# Fitting a minibinder to a clostridial phosphoesterase

The surface this binder covers is a patch of strands beside the end of a helix, mixing hydrophobic side chains with charged ones. It belongs to a phosphoesterase from Clostridia, and the sequence shown may be just one domain of that protein. All the structures and binding outcomes here are computational predictions, not experimental measurements.

The target: MRLLVLSDSHGRKNLLLEAVELHPEADAVIFLGDGERDIEFLKELHPEIKLYAVCGNCDFNSSLPPFLIEKFGGKTVYATHGHYESVKYSLAVLKQKVYNCSASIALYGHTHVHDTTYEDEVWYVNPGSVSTGKYAMVDITDKGIMPILCDLYK

The starting design, an 83-residue minibinder: MHEVRKYALEVVEYIANNFIKNGPKIVEMKVRIYSISPSGKETTYLVHAIARSNTGREDEITLLIRERGDDFFVLQATIPYGR

In the starting model, the binder's fourth strand pairs with the target's backbone from P147 to D151, while its first helix lies against the target's R2, M137, D139, M146 and I148. Each candidate makes one change to the running best and is compared with it.

## Y81F

The binder's Y81, in the loop after the fourth strand, rests against the target's H23 and C150 and forms a backbone hydrogen bond with D151. Swapping in phenylalanine is expected to leave affinity about the same, so the starting design stays. F81 keeps the backbone bond and leans on the target's L22 and L152 instead, suggesting that the hydroxyl is dispensable.

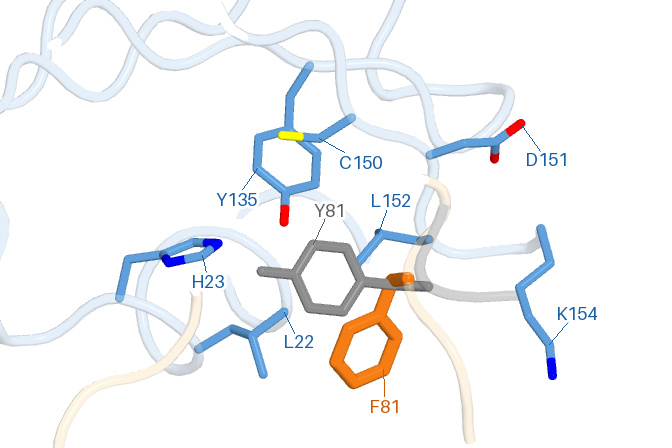
Y81F near the target's L22, H23, C150, D151 and L152, with the old side chain gray, the new one orange and target residues blue. Here and below, any dashes link polar atoms that lie close in one sampled model; some don't hold up in repeat predictions, and the text doesn't count them.

## T78I

T78, on the binder's fourth strand, only grazes the target's L149. Isoleucine here is expected to hurt badly, and the change is dropped. The model no longer places the binder with confidence. A larger hydrophobic group might seem a natural partner for leucine, and the slight original contact does not explain the loss.

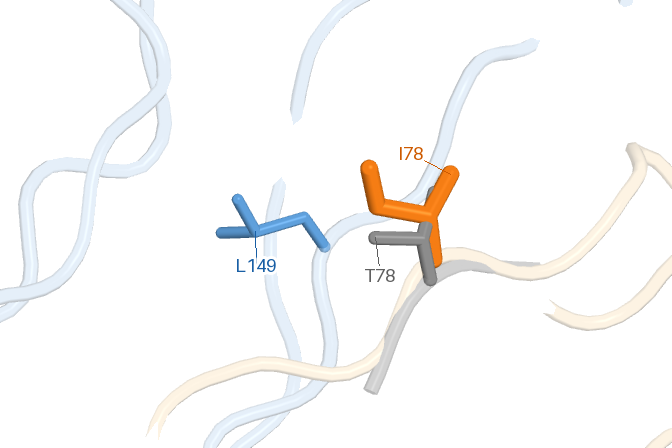
T78I beside the target's L149.

## F19N

From the binder's first helix, F19 presses against the target's R2, M137, D139 and I148. With asparagine in its place, the candidate is about level by the score and is not kept. N19 merely brushes the target's R2, H23 and E25, but the binder's Y7 and E10 now engage target K143. Those gains along the helix may offset the missing ring.

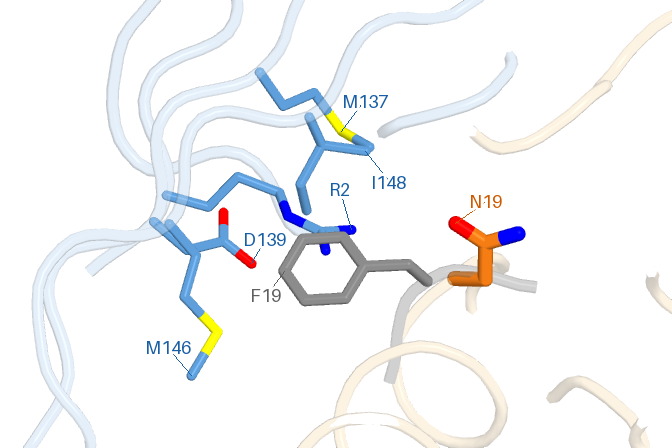
F19N among the target's R2, M137, D139, M146 and I148.

## Y14L

On the same helix, the binder's Y14 hydrogen bonds to the target's D139 and lies against both D139 and M146. Leucine is expected to reduce affinity sharply and is set aside. No reliable pose emerges. Tyrosine probably suits this spot because it offers a hydroxyl to the acid and a flat ring to the methionine, though this change cannot separate the two roles.

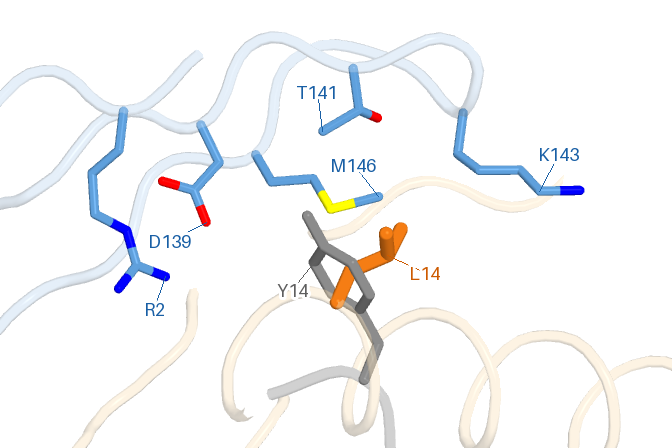
Y14L with the target's R2, D139, T141, K143 and M146.

## A77R

A77 sits in the binder's pairing strand, making backbone hydrogen bonds with the target's P147 and L149 and touching I148. The arginine candidate is far inferior by the score, so alanine remains. The model cannot settle on a binding arrangement. A long, charged side chain likely has too little room where the two backbones meet.

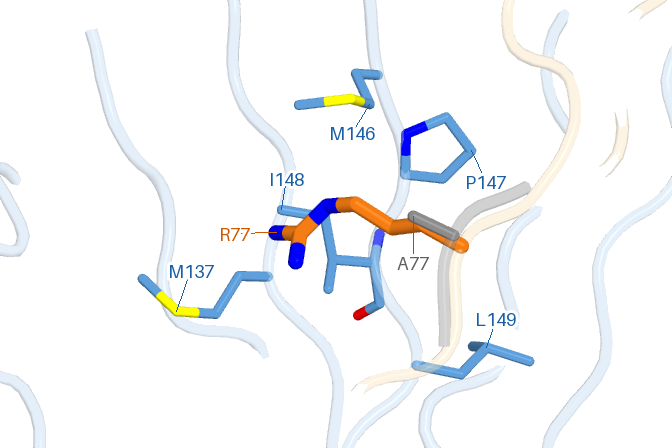
A77R laid onto the earlier design's pose, with the target's M137, M146, P147, I148 and L149.

## R68L

The binder's R68, on its third strand, hydrogen bonds to the target's Y118 and forms a salt bridge with E121. Replacing it with leucine is expected to hurt severely, and the change is discarded. The binder's placement becomes uncertain. Leucine can supply neither polar interaction, which plausibly accounts for the loss.

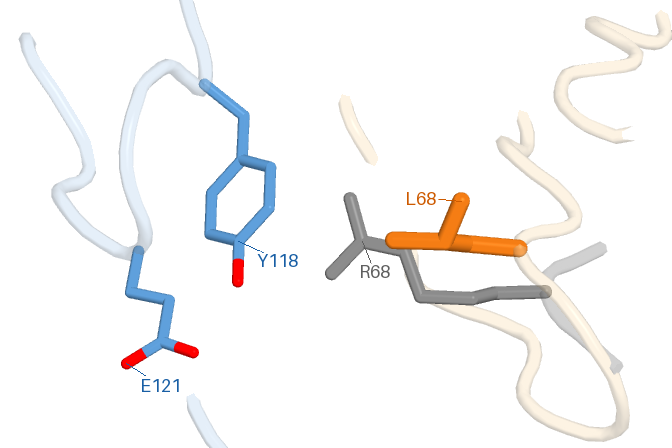
R68L next to the target's Y118 and E121.

## I79V

In the binder's fourth strand, I79 touches the target's I148 and pairs with the backbone of L149. Trimming it to valine is expected to enhance affinity, and this candidate becomes the running best.

V79 keeps both interactions, while the helix contacts shift. The binder's Y7, V11 and Y14 gain contacts with the target's K143, M146 and T141 respectively, and its I15 and F19 lose some. The smaller side chain may let the binder settle differently, but the local contacts do not explain the gain.

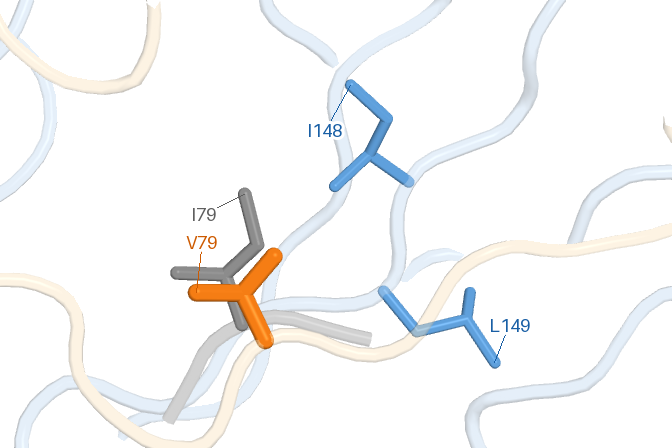
I79V alongside the target's I148 and L149.

## E10L

E10, on the binder's first helix, makes only glancing contact with the target's K143. A large drop in affinity is predicted for leucine, and the I79V design stands. There is no dependable pose to inspect. Losing a negative charge near a lysine could matter, although so light a contact is a thin explanation for so large an effect.

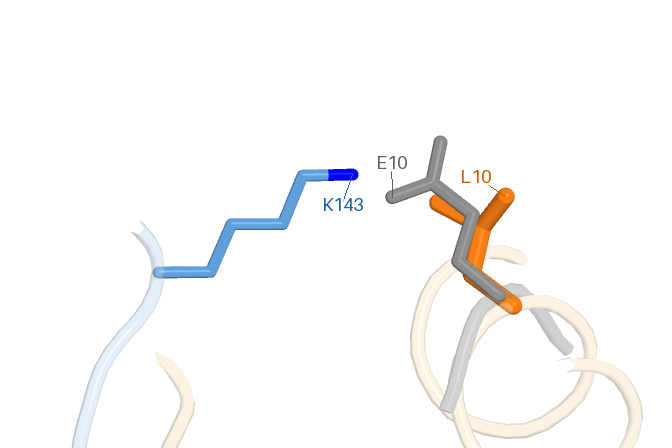
E10L near the target's K143.

## R68E

The binder's R68 still engages the target's Y118 and E121, and this change reverses its charge. Glutamate is inferior by the score and is not carried forward. E68 scarcely reaches Y118, and the salt bridge is gone. Both leucine and glutamate remove a long, positive side chain, which suggests that this acidic corner of the target prefers one.

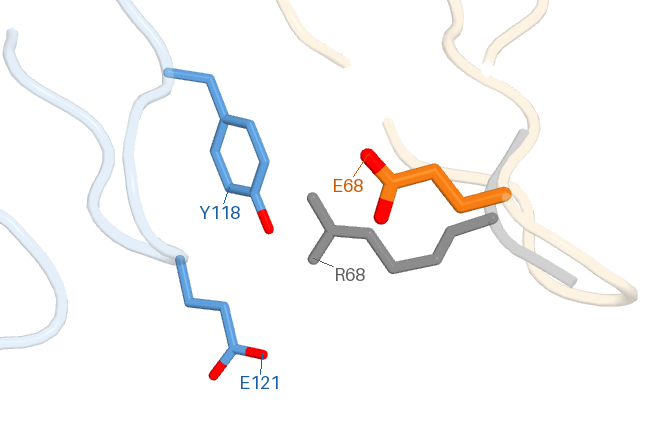
R68E with the target's Y118 and E121.

## G82Q

Near the binder's C-terminus, G82 lightly brushes the target's L22, D151, L152 and K154. Glutamine is expected to hurt, so glycine stays. Q82 retains only a faint contact with L22, and the binder's F19 loses hydrogen bonds from its backbone to the target's R2 and H23. Glycine's small size or flexibility may help this end of the chain fit.

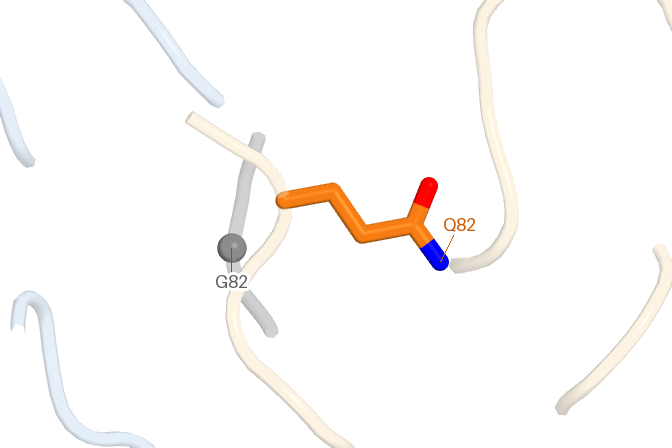
G82Q, with the old binder laid onto the new pose and no target residue close enough to draw.

## A77I

This change puts a branched hydrophobic group in place of the binder's A77, which touches the target's I148 and pairs with P147 and L149. It is expected to reduce affinity greatly and is left behind. The model finds no convincing pose. Since charged arginine and nonpolar isoleucine both fare so poorly, size is the likely problem.

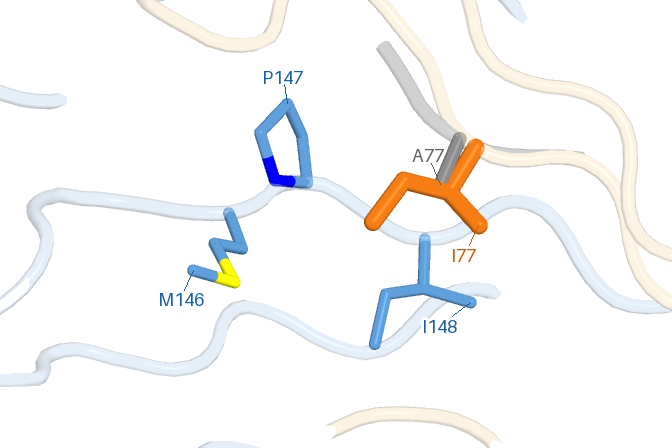
A77I beside the target's M146, P147 and I148.

## P80K

P80 ends the binder's fourth strand and rests on the target's K154. The lysine candidate is superior by the score, making I79V plus P80K the running best.

K80 contacts the target's D151 as well as K154. Along the binder's helix, I15 regains target M146 and N18 bonds to target R2, while the contacts that Y7, V11 and Y14 gained with I79V disappear. A positive charge near D151 may be favorable, though no salt bridge is modelled. Removing proline could also ease the strand's geometry.

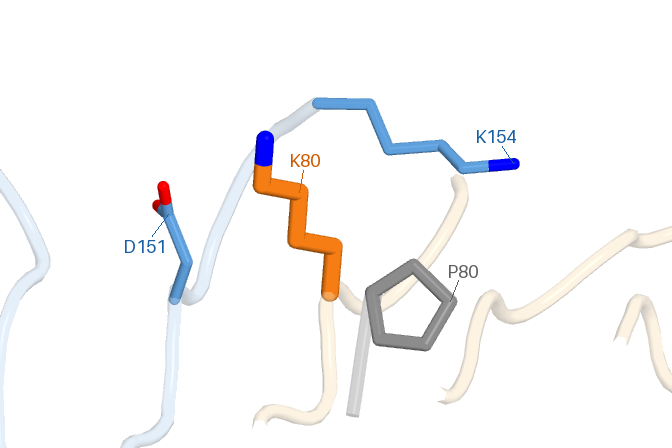
P80K with the target's D151 and K154.

## S39D

S39 lies in a binder loop and has no lasting contact with the target. Aspartate here is expected to help, and it joins I79V and P80K in the running best.

D39 makes no lasting contact either. Elsewhere, the binder's F19 and K21 pick up the target's E25 and P24, and K21 no longer sits close to the like-charged target R2. The binder's K80 and Y81 lose contacts with target K154. Any benefit appears indirect, and the contacts do not show how it arises.

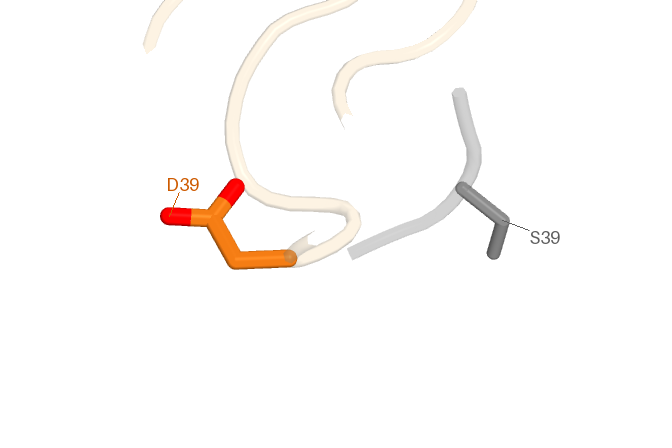
S39D, with the old binder laid onto the new pose and no target residue near enough to show.

## V79I

The binder's V79 now makes backbone hydrogen bonds with the target's L149 and D151. Restoring isoleucine is expected to make little difference to affinity, so valine is retained. I79 keeps both bonds and adds contact with the target's I148. Valine's earlier advantage therefore seems to depend on the rest of the sequence.

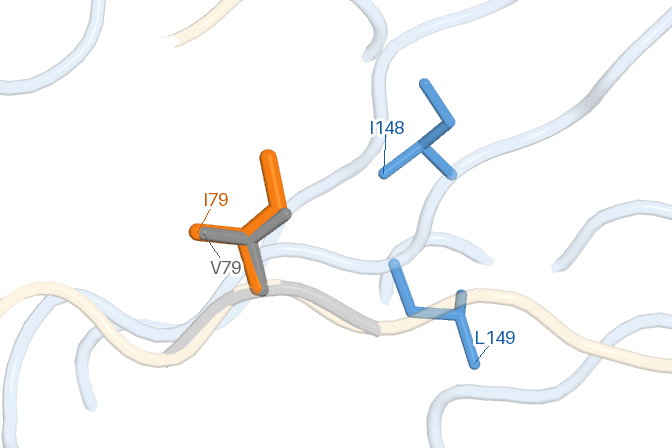
V79I against the target's I148 and L149.

## F73L

F73, on the binder's fourth strand, lies against the target's Y118 and W123. By the score, leucine is roughly its equal, and the running best is unchanged. L73 holds on to Y118 but loses W123, suggesting that a smaller hydrophobic side chain is enough here.

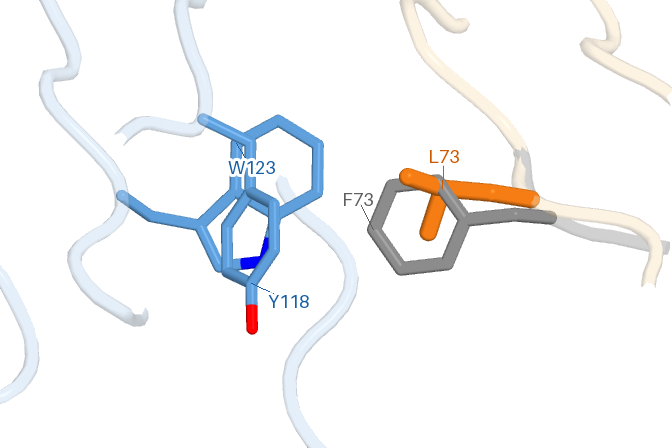
F73L beside the target's Y118 and W123.

## Y34F

Y34, on the binder's first strand, has no persistent contact with the target. Removing its hydroxyl is expected neither to help nor to hurt, and tyrosine stays. F34 also remains clear of the target, as fits a conservative change outside the interface.

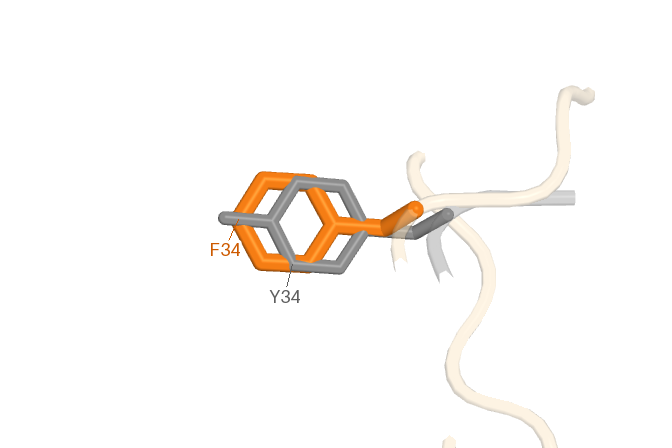
Y34F, with no target residue close enough to draw.

## D59L

The binder's D59, on its third strand, just reaches the target's K154. Leucine is expected to reduce affinity and is not adopted. L59 has no stable target contact, and the binder's F19 trades the target's R2, E25 and D139 for H23. As with E10L, losing an acid near a target lysine may be costly, but the original contact is too slight to be sure.

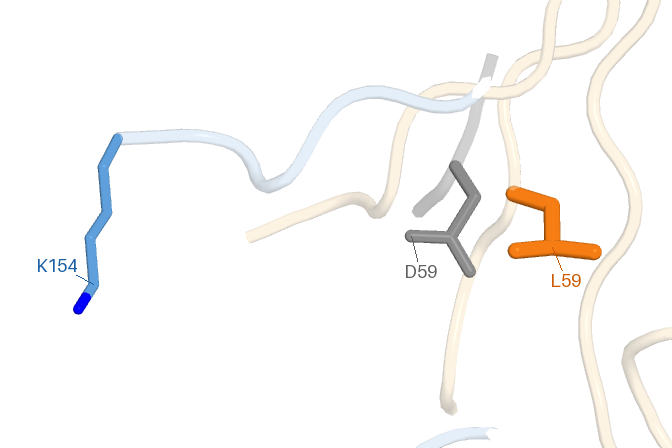
D59L near the target's K154.

## The resulting design

The best design overall carries S39D, I79V and P80K. It is far superior to the start by the score, and its interface is predicted with confidence.

Its sequence: MHEVRKYALEVVEYIANNFIKNGPKIVEMKVRIYSISPDGKETTYLVHAIARSNTGREDEITLLIRERGDDFFVLQATVKYGR

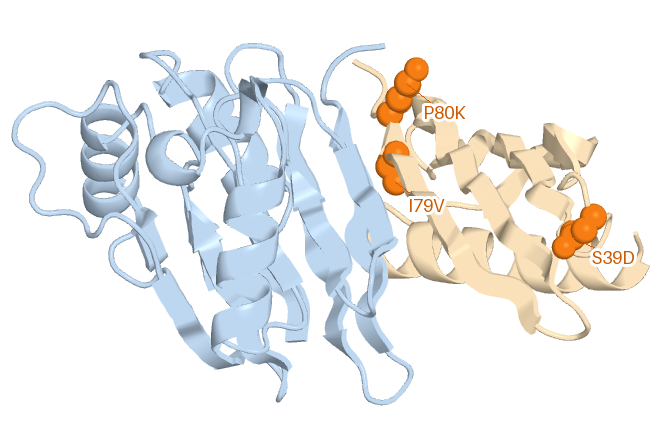
The whole final complex, with the target pale blue, the binder pale orange and the side chains that differ from the start as orange spheres.

## What this target wants from a binder

The predictions favor a binder strand whose residues 77, 79 and 81 pair with the backbone of the target's L149 and D151. Along that stretch, they favor a small alanine at 77, threonine over isoleucine at 78, and lysine over proline at 80. Valine or isoleucine serves at 79 in the final setting, tyrosine or phenylalanine is tolerated at 81, and glycine is preferred to glutamine at 82.

Beyond the strand pairing, the model favors the binder's Y14, with its ring and hydroxyl against the target's D139 and M146. It prefers arginine at binder position 68, although the bonds to the target's Y118 and E121 are not among the final model's contacts. Binder position 73 accepts either hydrophobic residue tried, and F19 tolerates asparagine despite its many neighbors. Aspartate is favored at 39 for reasons that remain unclear.

The changes to avoid, by these predictions, are added bulk at binder positions 77 and 78, loss of Y14 or R68, and leucine in place of the acidic E10 or D59, even though those two hardly touch the target.